Student: The target is a DUF985 domain-containing protein, or possibly one domain of it: MTTAKSTEQAGATHPVDELIRRFGLEPHPEGGYYSETYRSDKLIRRDGAPASEGPRTASTAIYFLLANGAYSTWHRIRSDELWHFYAGSPIEIHSIDERGVLSTRKLGHALDHPGTVFQAVVPAGHWFAARCSDPSTYALVGCTVAPGFEFSEFEIADVNALVDKYPLHRGIIELFRKPAAVAAASKD

The starting design is a 93-residue minibinder: SQSEKVRKILEEINEKLEKIADKLTEKEIEKEFRKRFKKLMKKHKLKPPSANLRFWYEYTIALLKVIRRRRRRRSRRRRSSRRSSRRRSSRRR

Co-folded model of the target and the binder:
């Protein structure tokens, strides 16, 4: 009962609203909220990057809040993404590597939430998706990307194509087919 | 607020382009989205979008591309299934 007691009943004072206000969180298109808190002014290059690729910011970081049934659908980037648990209920992070191996990390408060870790990394190029284990709850995390996030390297999966490529993982892939409230683009 | 107005503009364009996404190339989706966005921002005299709104913009375009791919895969599968059925019948003679 540590998490789910009626954030909806609390109205303007429930934890989701407090986190949004306190940390200046803005709506995320998948639902939930985020804010970029850091973007390095240091410029770097990846090892072996072609000269045509300009320099990259060294690192970026956001607060990311999943709430109200929102989840992060299957996507990938070309940088490592480190997730840090801050508050709320456990988050499941599912990833599929280039060989098709599925991994699941359960992020949470490791002293309070059984089977959780405080942080996890999603390696560059791995497909990944994330949700609160209980969709009626919320979770606040930090996501740090190095080299820093650029949308040019962000790719949303075509879930049908992903299932065709990794049919052994159909069940977990299908769970994230429809982005939650905001991006309900696949409202078929 | 300006942010809410911009998000509504993005949703409006998404709803209209979603209906015809499978009839456009991915480049045409980007061009058409950008064109409509510029027109509506100018019409409503809105300031250039913040980093958050820029992410919304790019995310919405990416979603339209996914919707296009999904619909074209469904169409190709229906045709391919019919062809495979007809080819098997022919071959069994």
């Amino acid at each position: 009962m540590t998490t789910a007691k009626s954030t909806e009943q609390a109205g303007a004072t429930h934890p989701v609203d407090e986190l949004i206000r306190r940390f200046g969180l803005e709506p995320h298109p998948e639902g939930g909220y985020y804010s970029e808190t850091y973007r390095s002014d240091k410029l770097i290059r990846r090892d072996g990057a072609p000269a045509s690729e300009g320099p990259r910011t060294a690192s970026t970081a956001i607060y990311f809040l999943l709430a109200n049934g929102a989840y992060s659908t299957w996507h990938r980037i070309r940088s490592d993404e480190l997730w840090h648990f801050y508050a709320g209920s456990p988050i499941e992070i599912h990833s599929i590597d280039e060989r098709g191996v599925l991994s699941t990390r359960k992020l949470g408060h490791a002293l309070d939430h059984p089977g959780t870790v405080f942080q996890a990394v999603v390696p560059a190029g791995h497909w990944f998706a994330a949700r609160c284990s209980d969709p009626s709850t919320y979770a606040l995390v930090g996501c740090t990307v190095a080299p820093g996030f650029e949308f040019s390297e962000f790719e949303i999966a075509d879930v049908n194509a992903l299932v065709d490529k990794y049919p052994l993982h159909r069940g977990i892939i299908e769970l994230f087919r429809k982005p939650a409230a905001v991006a309900a683009a696949s409202k078929d | 607020s300006q942010s809410e107005k911009v998000r509504k503009i993005l949703e409006e364009i998404n709803e209209k382009l979603e209906k015809i996404a499978d009839k456009l190339t991915e480049k045409e989706i980007e061009k058409e989205f950008r064109k409509r966005f510029k027109k509506l921002m100018k019409k409503h005299k809105l300031k250039p979008p913040s980093a958050n709104l820029r992410f919304w913009y790019e995310y919405t375009i990416a979603l339209l591309k996914v919707i296009r791919r999904r619909r074209r895969r469904r169409s190709r599968r229906r045709r391919s299934s019919r062809r495979s059925s007809r080819r098997r019948s022919s071959r069994r003679r």

Where do they meet?

Tutor: Mostly along the binder's third helix. Its Asn52, Phe55, Trp56 and Tyr59 cover a patch that includes the target's Glu26 to Glu30, Tyr34, Phe149, Phe151 and Phe154. Further along, the helix passes target Ile156 and reaches Asp158 and Asp164. Every structure and effect we discuss is a computed prediction, not a measurement.

Student: Tell me plainly whether W56D helps or harms binding.

Tutor: Binder Trp56 lies against target Pro27, His28 and Pro29 and hydrogen-bonds to the Pro27 backbone. The mutation harms predicted binding and is dropped. The binder can no longer be placed reliably, probably because aspartate can neither cover the prolines nor donate that bond.

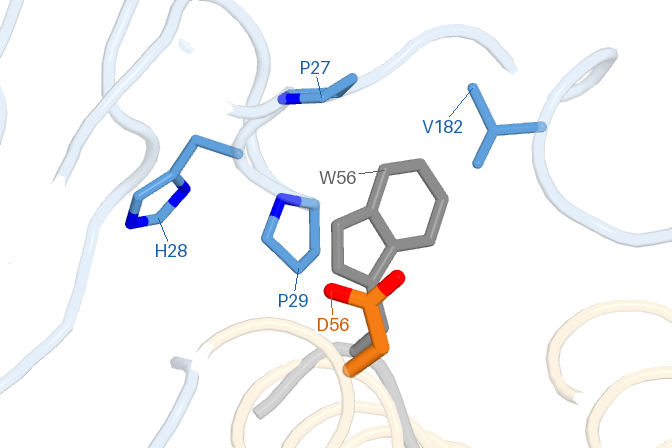
W56D is shown with the old side chain in gray, the new one in orange, and target Pro27, His28, Pro29 and Val182 in blue. In every panel, a dashed line is a polar contact in that particular model; the discussion ignores those that don't recur across predictions.

Student: Should N52I with L63Y go into affinity maturation?

Tutor: Binder Asn52 touches target Glu26 and Tyr34, and Leu63 touches target Ile156. No, the pair is predicted to undermine binding severely, leaving no dependable pose. Lost polarity at 52 or crowding at 63 could be responsible.

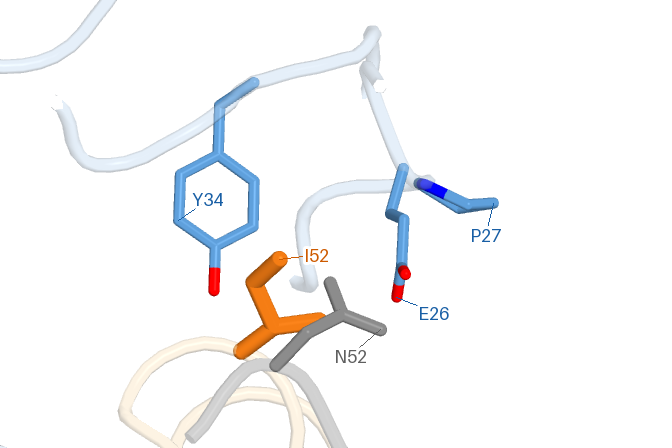
N52I is shown with target Glu26, Pro27 and Tyr34.

Student: Does W56F with V66E improve binding?

Tutor: Binder Trp56 holds the target's Pro27 stretch, while Val66 meets target Ile156 and Asp158. No, predicted binding is far worse and the placement uncertain. Phenylalanine lacks the ring NH, and glutamate may repel Asp158, but the two effects can't be separated.

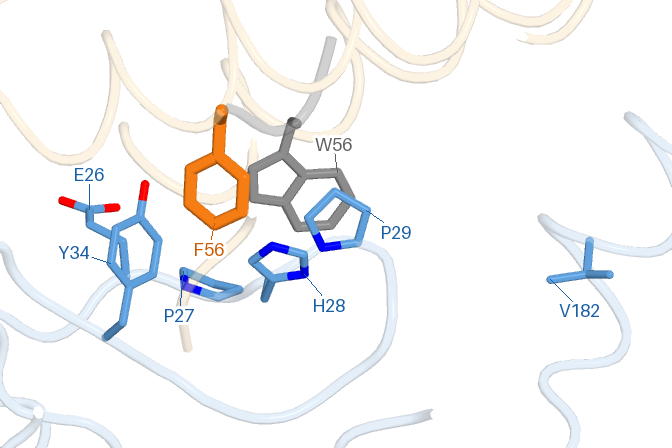
W56F appears beside target Glu26, Pro27, His28, Pro29, Tyr34 and Val182.

Student: Does the variant with R7W and E58N bind more or less avidly than the running best?

Tutor: Binder Arg7, on the first helix, rests against target Pro27, and Glu58 against target Phe151. It is expected to bind much less avidly, so the starting design stays. No trustworthy arrangement emerges to show which mutation is responsible.

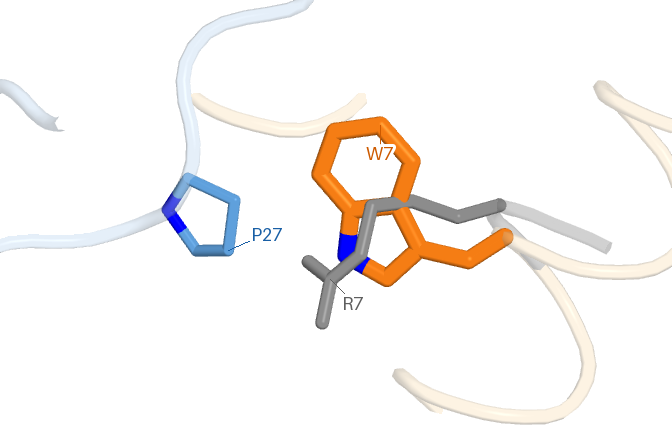
R7W is laid onto the earlier design's pose beside target Pro27.

Student: Is binding preserved with N14F and A62Q?

Tutor: Binder Asn14, on the first helix, has no lasting target contact, and Ala62 touches only target Ile156. Predicted binding is preserved and greatly improved, making this the running best. Gln62 reaches target Phe151, Phe154, Glu155 and Ile156, hydrogen-bonding to the backbones of Phe154 and Ile156. Phe14 meets target Ala183, and binder Glu11 and Thr60 pick up target Val182. Glutamine's amide plausibly satisfies exposed backbone groups beyond alanine's reach, though either mutation could supply the gain.

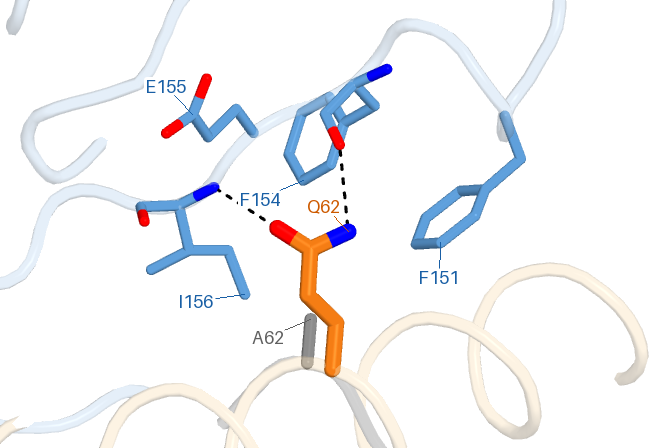
A62Q is shown with target Phe151, Phe154, Glu155 and Ile156.

Student: Does Y59N help or harm?

Tutor: Binder Tyr59 sits among target Pro29, Glu30, Phe151, Phe154, Ile156 and Ala180, with a hydrogen bond to Glu30. The mutation badly harms predicted binding, and the pose becomes unreliable. Asparagine is probably too small and polar to fill this largely hydrophobic space.

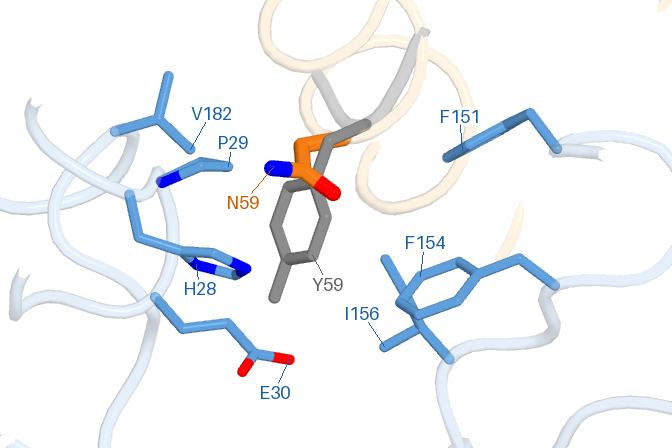
Y59N is laid onto the earlier pose among target His28, Pro29, Glu30, Phe151, Phe154, Ile156 and Val182.

Student: Should F14M with E18M go forward?

Tutor: Binder Phe14 touches target Ala183, while Glu18 has no regular partner on the target. The pair is optional, since predicted binding is about the same, and it isn't carried forward. The pose shifts, with Met14 grazing target Pro29 and Met18 staying free. Binder Arg7 gains hydrogen bonds to the backbones of target His28 and Gly32, perhaps offsetting lost contacts with target Val182, Tyr34 and Phe149.

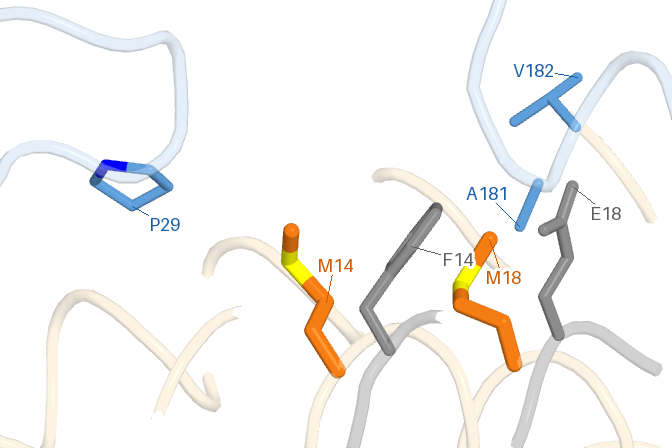
F14M and E18M are shown with target Pro29, Ala181 and Val182, the old binder laid onto the new pose.

Student: Does E18N with Y59R improve binding?

Tutor: Binder Glu18 doesn't steadily engage the target, whereas Tyr59 bridges the target's Pro29 and Phe154 loops. No, computed binding is much worse, without a credible pose. Arginine might complement target Glu30, but burying its charge is likely costly. A contribution from E18N can't be excluded.

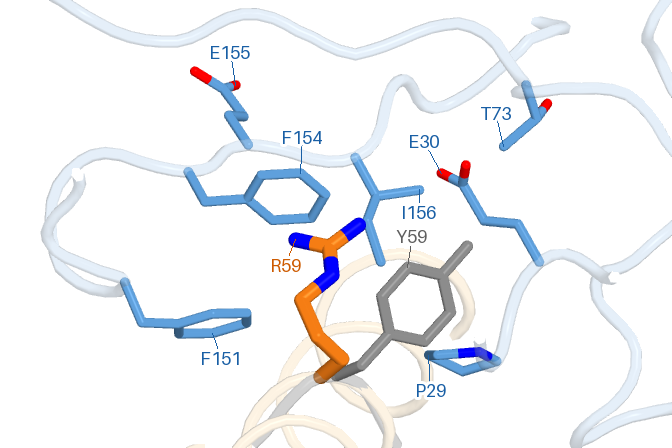
Y59R is laid onto the earlier pose with target Pro29, Glu30, Thr73, Phe151, Phe154, Glu155 and Ile156.

Student: Does the N52W variant bind less or more avidly?

Tutor: Binder Asn52 touches target Glu26 and Tyr34, and its backbone hydrogen-bonds to Tyr34. Far less avidly, the prediction says. Trp52 keeps both neighbors and adds target Pro27, but the hydrogen bond is gone. The bulky ring may keep this end of the helix from seating closely.

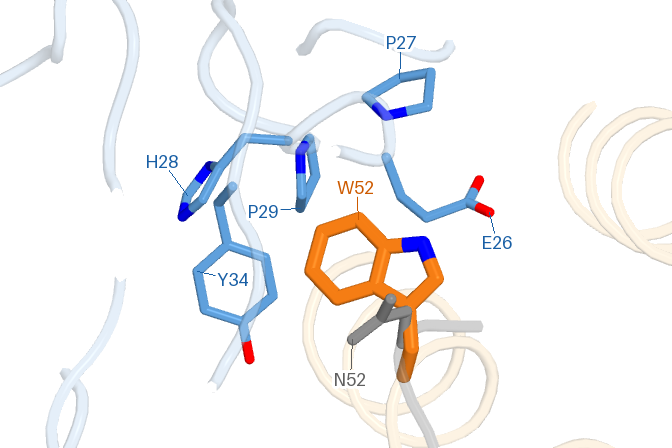
N52W appears with target Glu26, Pro27, His28, Pro29 and Tyr34.

Student: Is binding preserved with W56I and R69Y?

Tutor: Binder Trp56 now touches target Val182 as well as the Pro27 stretch, and Arg69 just brushes target Asp158. No, modelled binding falls sharply and the placement is doubtful. Isoleucine offers neither a flat ring nor a donor for Pro27, though Tyr69 may also matter.

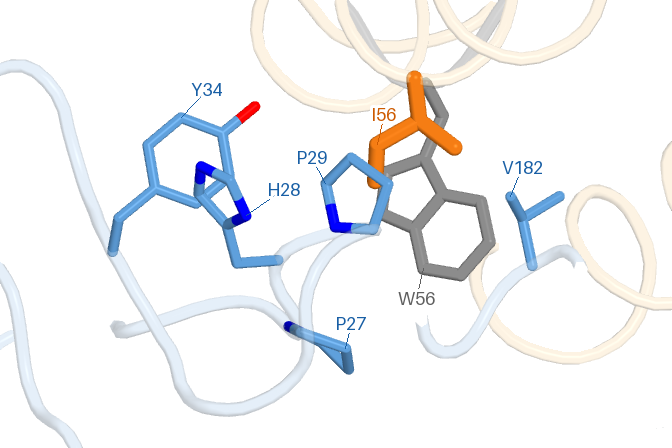
W56I is laid onto the earlier pose with target Pro27, His28, Pro29, Tyr34 and Val182.

Student: Does R70K reduce the binder's hold?

Tutor: Binder Arg70 touches target Asn160 and lies near the positive charge of target Arg177. Yes, the predicted hold is reduced. Lys70 meets target Asp158 instead, but remains a positive charge near Arg177. Contacts are gained elsewhere, including a hydrogen bond from binder Asn52 to target Glu26, so the structure doesn't readily explain the decline.

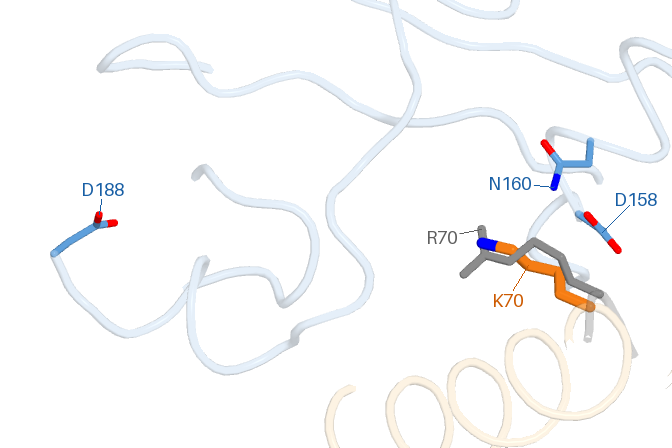
R70K is shown with target Asp158, Asn160 and Asp188.

Student: Does S3R loosen the hold?

Tutor: Binder Ser3, early in the first helix, only skims target Glu26. Yes, the hold is expected to weaken. Arg3 does form a salt bridge with Glu26, so the contacts don't account for this. In general, an exposed ion pair may not repay the cost of shedding water.

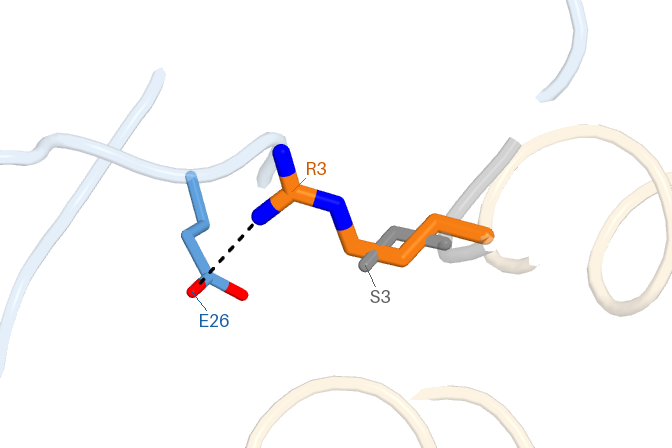
S3R is shown beside target Glu26.

Student: Do E18Y and Q62H together help or harm?

Tutor: Binder Glu18 lacks a steady contact, while Gln62 hydrogen-bonds to the backbones of target Phe154 and Ile156. They do great harm to predicted binding, and no convincing pose remains. Histidine's rigid ring may be unable to reproduce the amide's bonds, although Q62H isn't tested alone.

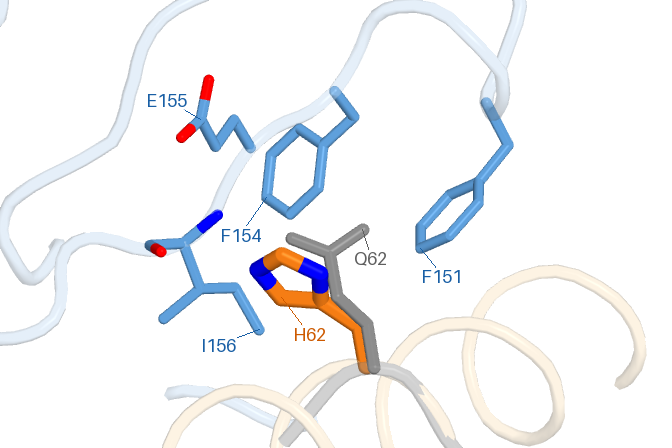
Q62H is laid onto the earlier pose with target Phe151, Phe154, Glu155 and Ile156.

Student: Should R7M with R73S go into affinity maturation?

Tutor: Binder Arg7 leans on target Pro27, and Arg73 forms a salt bridge with target Asp158. No, predicted binding suffers heavily. Met7 only grazes target Ser186, and Ser73 holds nothing consistently. Binder Tyr59 also loses target Glu30, and Asn52 no longer rests against target Tyr34, suggesting that one or both arginines help position the central contacts.

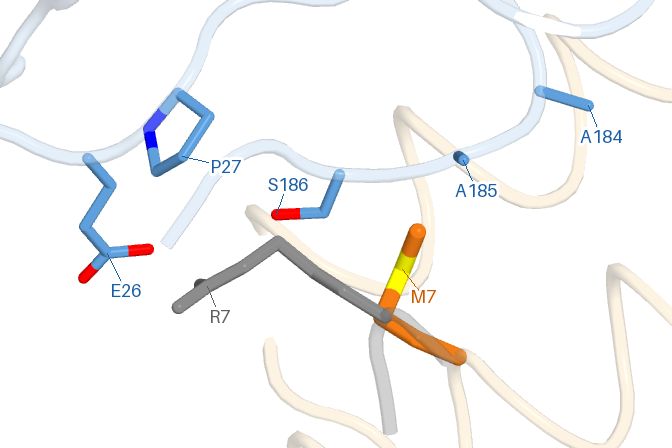
R7M appears with target Glu26, Pro27, Ala184, Ala185 and Ser186.

Student: Does Y59F with T60P improve binding?

Tutor: Binder Tyr59 hydrogen-bonds to target Glu30 from between the two loops, and Thr60 touches target Val182. No, predicted binding is far worse, with no settled placement. Phenylalanine lacks the hydroxyl, but proline may disrupt the main binding helix, so the hydroxyl's worth remains unclear.

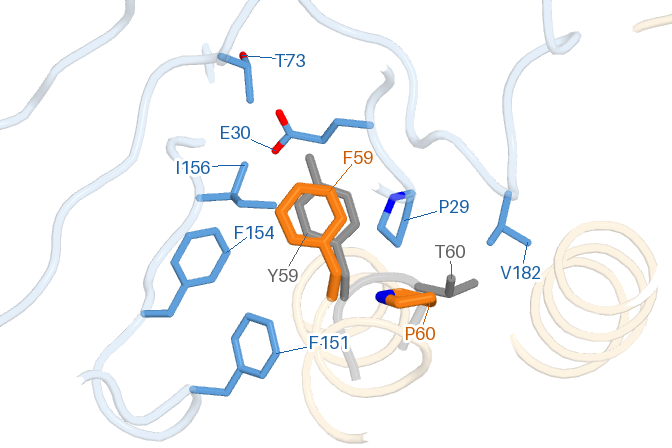
Y59F and T60P are shown with target Pro29, Glu30, Thr73, Phe151, Phe154, Ile156 and Val182.

Student: Does the variant with F14M and Y59N bind more or less avidly?

Tutor: Binder Phe14 touches target Ala183, and Tyr59 nestles against target Pro29, Phe154 and their neighbors. It is modelled as much less avid, and its pose is uncertain. Y59N is the likelier cause, since it is damaging alone, whereas F14M is tolerated alongside E18M.

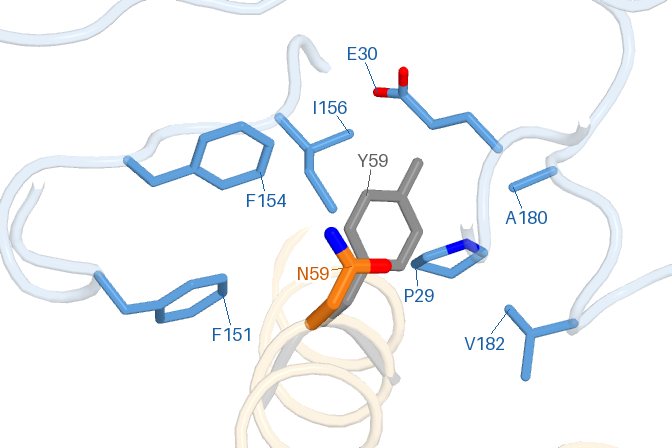
Y59N is laid onto the earlier pose with target Pro29, Glu30, Phe151, Phe154, Ile156, Ala180 and Val182.

Student: Is binding preserved with P48I and W56H?

Tutor: Binder Pro48 sits in a loop without a persistent target contact. Trp56 touches target Pro27, His28, Pro29 and Val182, and bonds to the Pro27 backbone. Predicted binding is preserved and improved, so this becomes the running best. Ile48 also lacks a steady contact, and His56 touches only Pro29. Binder Ala51 gains target Glu36, and Asn52 hydrogen-bonds to target Ser35, while Glu11 and Thr60 lose target Val182. A smaller ring, an altered loop or both may let the helix reseat.

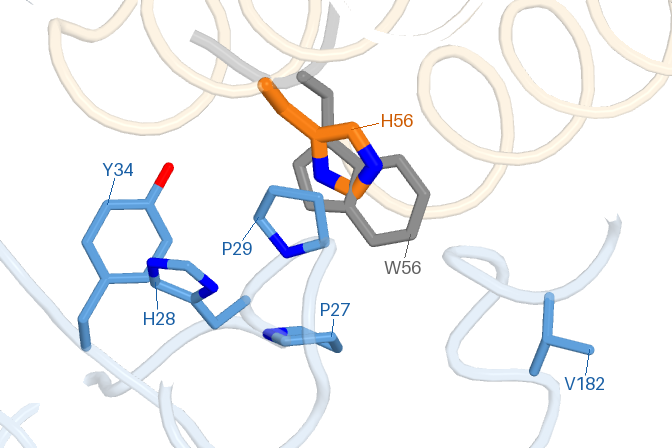
W56H is shown with target Pro27, His28, Pro29, Tyr34 and Val182.

Student: Does R70S reduce the binder's hold?

Tutor: Binder Arg70 still lies near the like charge of target Arg177. No, the predicted hold becomes firmer, and the mutation is kept. Ser70 hydrogen-bonds to target Asp158 and Asn160, and binder Asn52 and His56 now bond to the target's Pro27 backbone. Some contacts go, including binder Arg7's salt bridge with target Glu26 and Ala51's contact with target Glu36. Serine probably helps by fitting these polar partners while removing a repulsion that lysine retains.

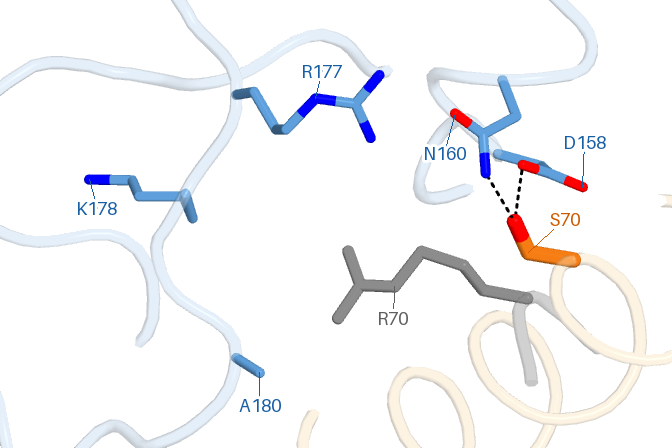
R70S appears with target Asp158, Asn160, Arg177, Lys178 and Ala180.

Student: Which design is best overall?

Tutor: The one carrying N14F, P48I, W56H, A62Q and R70S, which has a confidently modelled interface and is predicted to bind far better than the start: SQSEKVRKILEEIFEKLEKIADKLTEKEIEKEFRKRFKKLMKKHKLKIPSANLRFHYEYTIQLLKVIRRSRRRRSRRRRSSRRSSRRRSSRRR

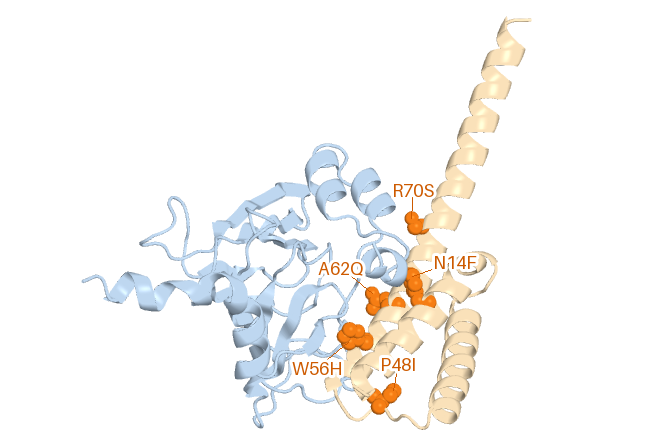
The final complex shows the target in pale blue and the binder in pale orange, with side chains that differ from the start as orange spheres.

Student: What does this target want from a binder?

Tutor: The predictions favor a helix with an aromatic center. Binder Phe55 and Tyr59 cover target Pro29 and the nearby phenylalanines, while Leu63 and Val66 offer hydrophobic surface to target Ile156. Of these, only Tyr59 is tested alone.

Around that center, they favor side chains that hydrogen-bond to the target's backbone: a compact asparagine at 52 and a ring with an NH at 56 for Pro27, and glutamine at 62 for Phe154 and Ile156. At 70, they prefer a small, neutral serine facing target Asp158 and Asn160. Binder Phe14 and Ile48 each arrive with another mutation and make no steady contact in the final complex, so their own value is unresolved.

The predictions argue against asparagine and probably arginine at 59, aspartate at 56, tryptophan at 52, and positive charge near target Arg177. Paired mutations also caution against proline within the binding helix and against removing binder Arg7 and Arg73 together. An extra salt bridge at the edge, as with S3R, is no assurance of better predicted binding.